# Review of a minibinder series against a DUF4254 domain-containing protein

This site on a DUF4254 domain-containing protein asks a binder to cover aromatic and aliphatic side chains while accommodating the charged residues around them. The surface is mostly helical, with loops adding further rings and carboxylates. All structures and binding changes described here come from computational prediction, not laboratory measurement.

Target sequence: MSEILVPVSFGELLDKIAILQIKSERMKDEAKLANVRNELSALEKTWMAHPAAGHDIAQLRQALKAVNERLWVIEDDIRVKEKAQAFDDGFVQLARSVYFENDERARIKKDINLALGSSYIEEKSYEDYRAPSA

Starting binder, 68 residues: SFDWTKAFLKYGNGDAKKALYLLLYILGMEPGIPKILKEVENMSDKEIEQIMRELIDKNGLHFDIRDQ

Folding the sequences together gives this model.
């Protein structure tokens, strides 16, 4: 299988690396882990070869991994609710947590892009419904 | 993957308007809920479900880091 190279922001690349790190730490299926480690290795090499990797963004990277770790746990908890068919107030709070944590993740990615001077900024495709028009 | 619309319908005991209410609450759209519910008051359950699926897709509630 060949690969296709696409330009992405620094925030997008580092988010994918963080997610692959979490997968490598928490998944159990050996065949899937081999694929995860192969992809993580390739993306880490791409990152380490870029001059931007010389910048000190360790706090932003730690925050990005932490929000993805919280999302991992929230998704586990949602699947427990689904398996039990327990679509209760606890389920609603978990769903709201997905929305808020994804918003935080997007903010951290934007902060990385700004800190490193990314030429690209990935945008969400949804409208802002939090403040209905007058 | 996980079907948010079916989950919200089950929370609402099959009441599509209640399910839409919960989705709007989750998306932080509380000030707009009364107006939106009035706009859909004469819609069928199927039409309301389609609105919910579009809102979920547009607002990225389908995010699942395990699928990335």

Each round edits the reference, meaning the best design so far, and is judged against it. Only edits from an improved design are carried forward.

Round 1. A7->I, in the binder's first helix, is predicted to weaken binding. The alanine rests against target F87 and F91, whereas the isoleucine variant cannot be placed reliably. A branched side chain may be too bulky beside these rings.

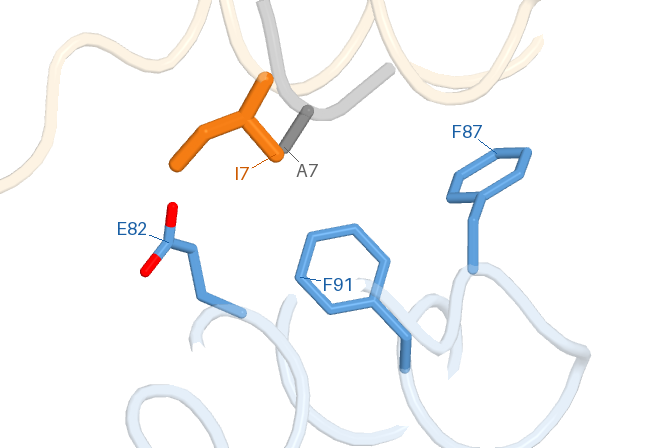
A7->I, with the old side chain in gray, the new one in orange, and target E82, F87 and F91 in blue. Throughout, dashed lines are the polar contacts of just the one model drawn; some don't hold up in repeat predictions, and the text doesn't count them.

Round 2. K58->R, in the fourth helix, leaves predicted binding about the same. Lysine lies against target Y126, while arginine forms a salt bridge with target E127. The new charge pair may simply offset the lost ring contact.

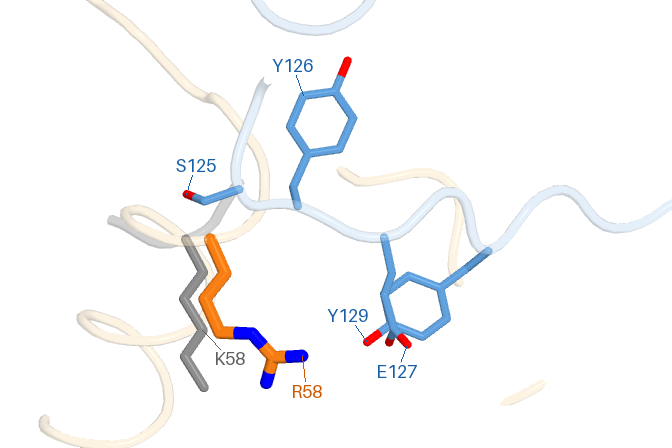
K58->R beside target S125, Y126, E127 and Y129.

Round 3. R66->N, in the binder's C-terminal loop, has little predicted effect. Arginine contacts target W72, hydrogen-bonds to its backbone and pairs with target D76. Asparagine only grazes W72, and binder Q68 loses a backbone hydrogen bond with target K23, so these interactions appear dispensable.

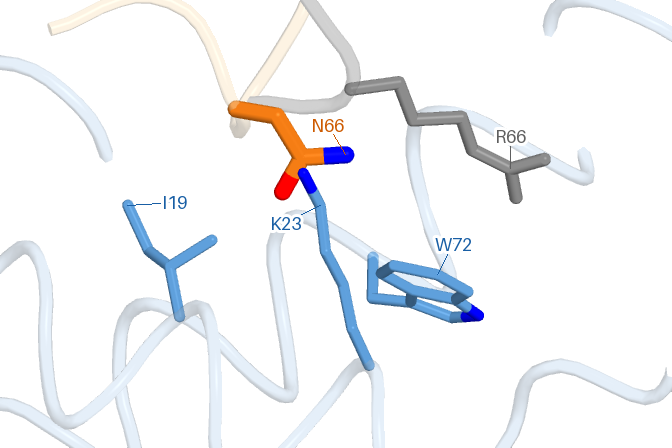
R66->N near target I19, K23 and W72, with the old binder overlaid on the new pose.

Round 4. Y11->L, in the first helix, is predicted to diminish binding. Tyrosine meets target F87, D88 and V92 and hydrogen-bonds to target D89. Leucine yields no dependable complex, plausibly because it offers neither the broad ring nor the hydroxyl.

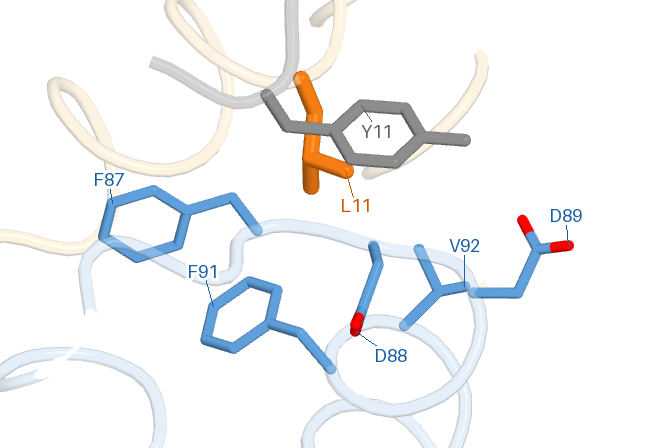
Y11->L among target F87, D88, D89 and V92.

Round 5. With K58->D, predicted binding is essentially unchanged. Aspartate only brushes target S125 and Y126, giving up the lysine's packing. Elsewhere, binder I26 and I36 reach target R96 and Y129 respectively, and binder L27 gains a backbone hydrogen bond with target Y99, which may compensate.

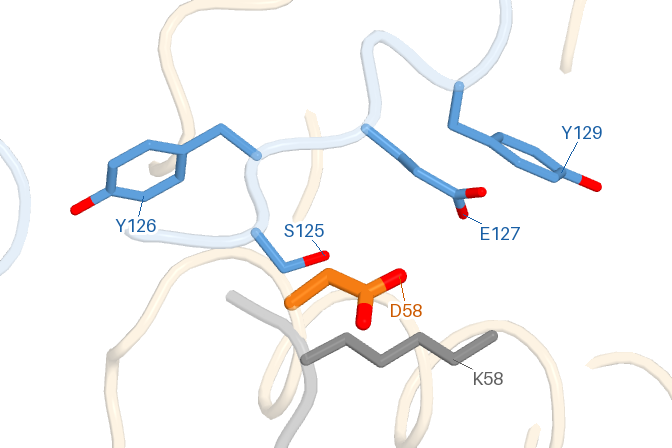
K58->D near target S125, Y126 and E127.

Round 6. I65->H/R66->V, both in the C-terminal loop, makes little difference to predicted binding. Histidine keeps the isoleucine's contacts with target I19, N68, L71, W72 and E75, adding hydrogen bonds to N68 and E75. Valine gives up the arginine's interactions with target W72 and its salt bridge, instead lying against target E75 and D76 with a backbone hydrogen bond to E75. Gains and losses may cancel.

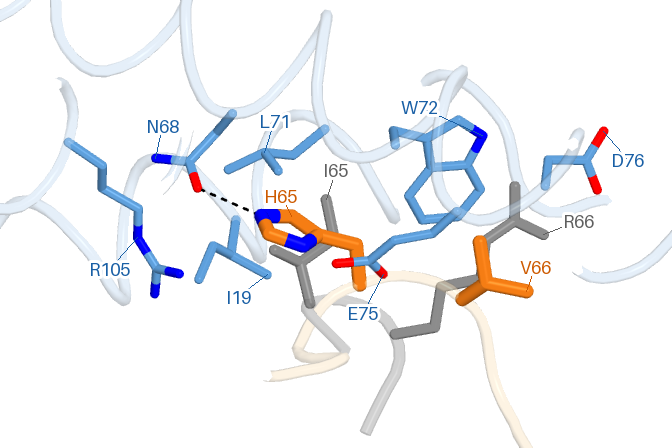
I65->H/R66->V with target N68, W72, E75 and D76.

Round 7. F63->L, in the same loop, is predicted to strengthen binding. Phenylalanine hardly reaches target E75, but leucine settles against target E75, I78 and V98, and binder L27 gains a backbone hydrogen bond with target Y99. The smaller, nonplanar side chain probably fits this partly aliphatic surface better. This variant becomes the reference.

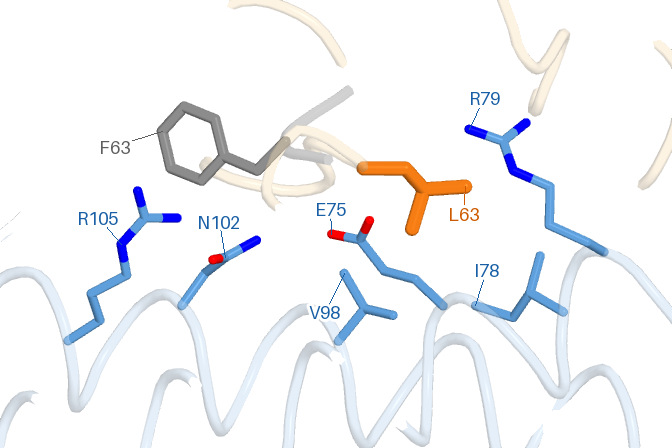
F63->L beside target E75, I78 and V98.

Round 8. R66->A leaves predicted binding level with the new reference. Contact with target W72 and the salt bridge to target D76 give way to glancing contacts with target K23, E75 and R79. As in round 3, the arginine seems to add little, perhaps because an exposed charge pair competes with water.

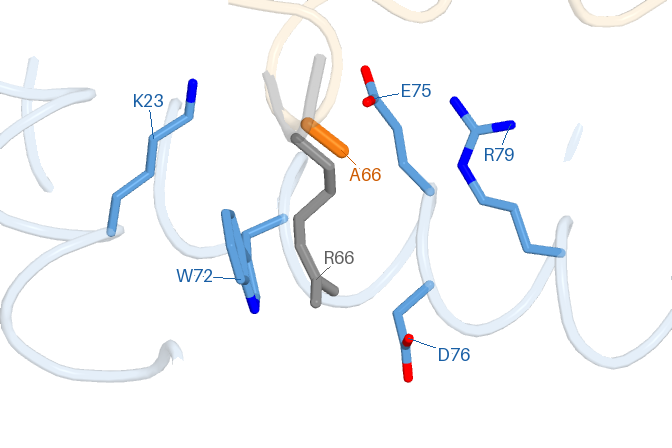
R66->A with target K23, W72, E75, D76 and R79.

Round 9. F2->K/I65->H is predicted to weaken binding sharply. Binder F2, in the N-terminal loop, covers target I78, E82, F87 and F91, and binder I65 meets target I19, L71, W72 and E75. The variant has no reliable placement. Putting a charge on the largely nonpolar patch is the likelier cause, since H65 is tolerated in round 6, but neither edit is tested alone.

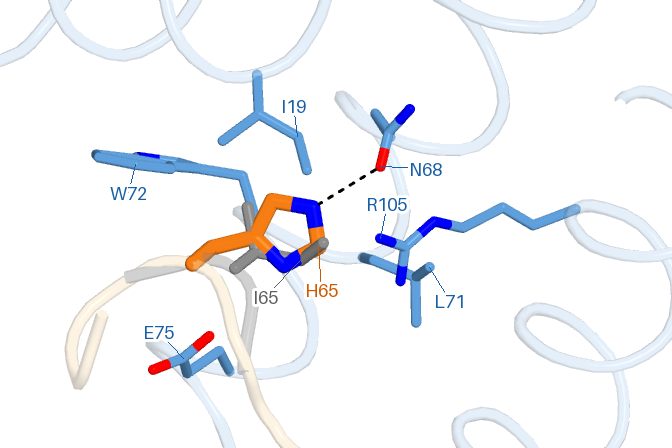
I65->H among target I19, L71, W72 and E75.

Round 10. K58->H is predicted to be roughly neutral. The lysine's backbone hydrogen bond with target S125 is replaced by faint contacts with target S125, Y126 and E127, and binder L61 loses contact with target V98. Position 58 appears indifferent to charge.

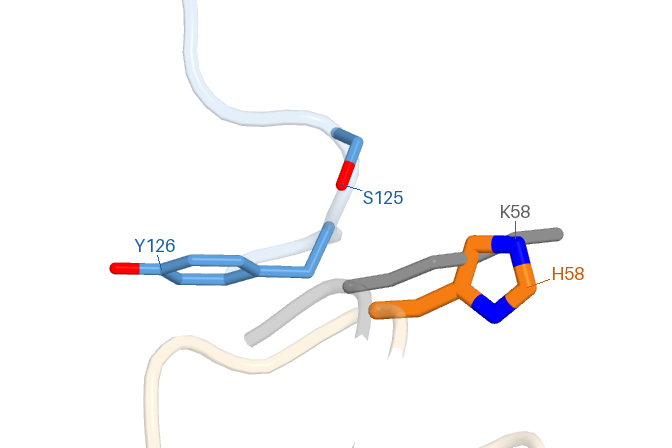
K58->H beside target S125 and Y126.

Round 11. I26->A/R66->H is predicted to boost binding. In the second helix, isoleucine touches target A95, while alanine touches both A95 and R96. Histidine stays against target W72 and hydrogen-bonds to its backbone, without the arginine's salt bridge. Binder Y25 gains a hydrogen bond to target Q93 and binder K58 pairs backbones with target Y126, although binder L27 loses its bond with target Y99. A smaller residue 26 may let the helix sit closer, but the edits' effects cannot be separated. Both enter the reference.

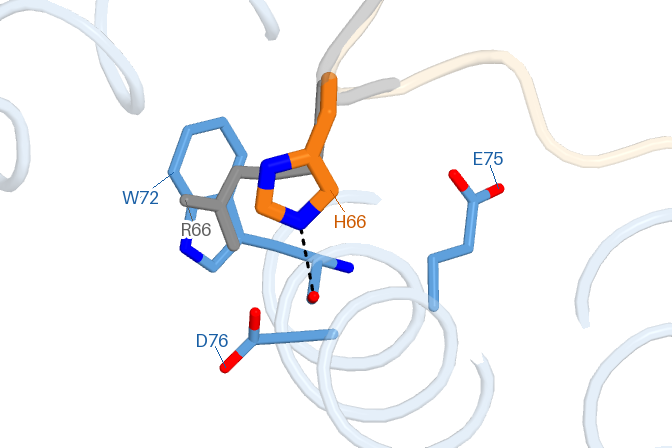
R66->H with target W72, E75 and D76.

Round 12. P31->K, in the third helix, scarcely alters predicted binding. Both side chains touch target A131. New contacts from binder H62 to target N102 and from binder H66 to target R79 bring no evident benefit.

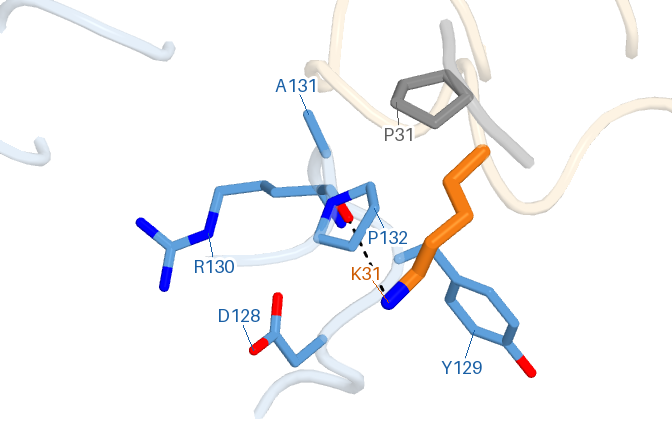
P31->K near target Y129, R130, A131 and P132.

Round 13. L27->P, in the second helix, is predicted to diminish binding. Proline still meets target Y99, as leucine does, but binder N59 loses contact with target Y126. Proline lacks a backbone amide hydrogen and may distort the helix, a cost that the retained contact would not reveal.

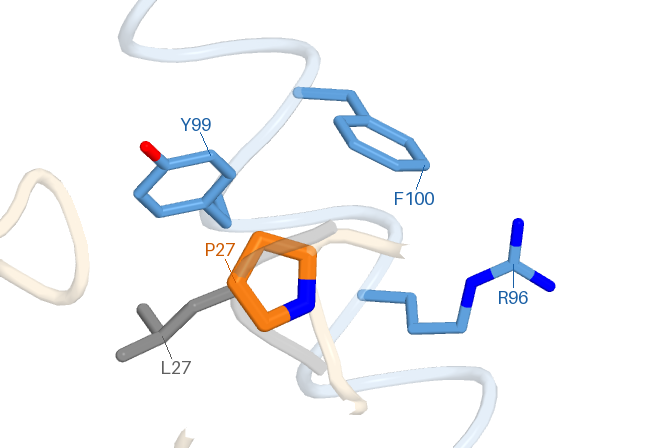
L27->P beside target R96, Y99 and F100.

Round 14. After P31->D, predicted binding stays much as it was. The proline's contact with target A131 has no lasting replacement, and binder K58 loses its packing and backbone pairing with target Y126. Together with round 12, this suggests that position 31 is peripheral.

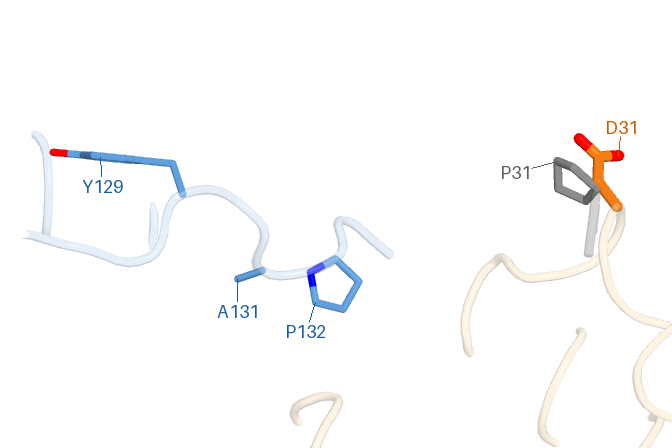
P31->D near target Y129, A131 and P132.

Round 15. F8->I/K10->V, both in the first helix, is predicted to weaken binding greatly. Phenylalanine lies against target F91, which isoleucine only skims, while valine preserves the lysine's contact with target F87. Lost aromatic packing is one plausible cause, and the poor helix-forming tendency of both beta-branched replacements is another. Neither edit can be singled out.

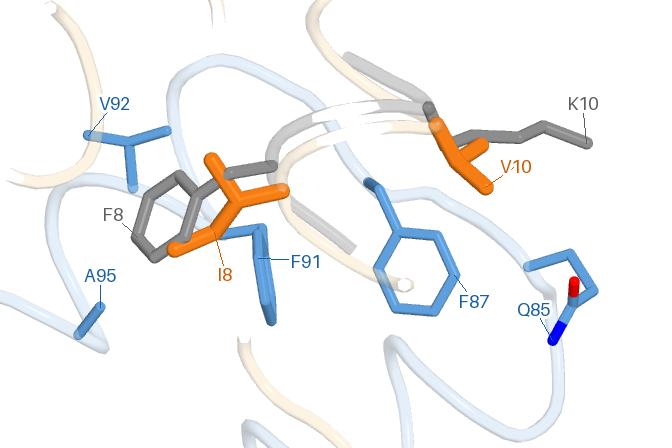
F8->I/K10->V with target Q85, F87, F91 and A95.

Round 16. D67->L, in the C-terminal loop, produces no appreciable change in predicted binding. Aspartate makes only marginal contact with target K23 and R79, and leucine with K23 alone. The added hydrophobic surface apparently finds little to cover.

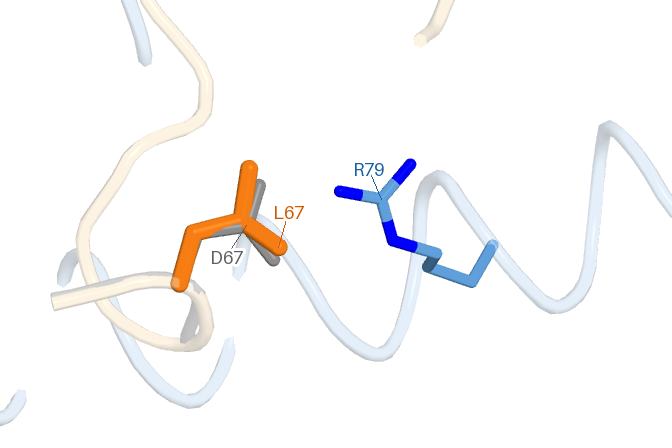
D67->L near target R79.

Round 17. L22->A, in the second helix, is predicted to boost binding substantially. Leucine only grazes target V92, yet the shorter alanine rests against it. Binder F8, Y11 and Y25 also gain packing with target A95, D89 and Q93 respectively. Removing bulk probably lets the first two helices seat more closely. The edit joins the reference.

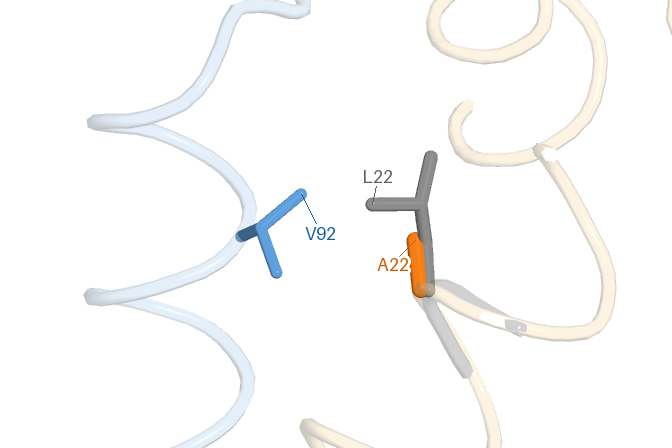
L22->A beside target V92.

Round 18. Y11->N/A26->W is predicted to diminish binding severely. Binder Y11 spans target F87, D88, D89 and V92, and binder A26 fits against target A95 and R96. No trustworthy arrangement emerges for the variant. Asparagine may be too short to replace the tyrosine and tryptophan too large for the space, consistent with rounds 4 and 11, though their shares are unknown.

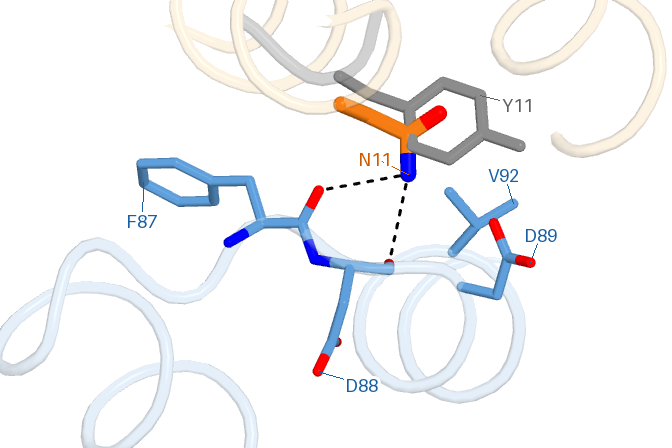
Y11->N among target F87, D88, D89 and V92.

The best design overall is the round 17 variant, which carries L22->A/I26->A/F63->L/R66->H and is predicted to bind far more strongly than the start.

Final sequence: SFDWTKAFLKYGNGDAKKALYALLYALGMEPGIPKILKEVENMSDKEIEQIMRELIDKNGLHLDIHDQ

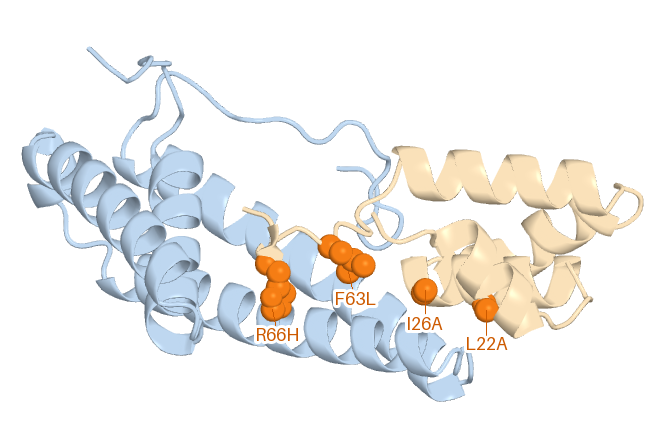
The whole final complex, with the target in pale blue, the binder in pale orange and side chains that differ from the start as orange spheres.

The predictions favor aromatic cover for the target's hydrophobic patch around I78, F87, F91 and V92. Binder F2, W4, F8 and Y11 supply it, with Y11 also hydrogen-bonding to target D89. The evidence is most direct for Y11, since F2 and F8 change only in paired edits and W4 is untested. Beside these rings, small residues are favored: alanine at binder positions 7 and 22, and probably at 26. In the binder's C-terminal loop, leucine at 63 suits target I78 and V98 better than phenylalanine does.

Binder positions 31, 58, 66 and 67 accept varied chemistry, and salt bridges from 58 or 66 bring little predicted gain. The changes to avoid are added bulk where the binder's helices meet target F91, V92 and A95, loss of the N-terminal aromatics, and proline at binder position 27.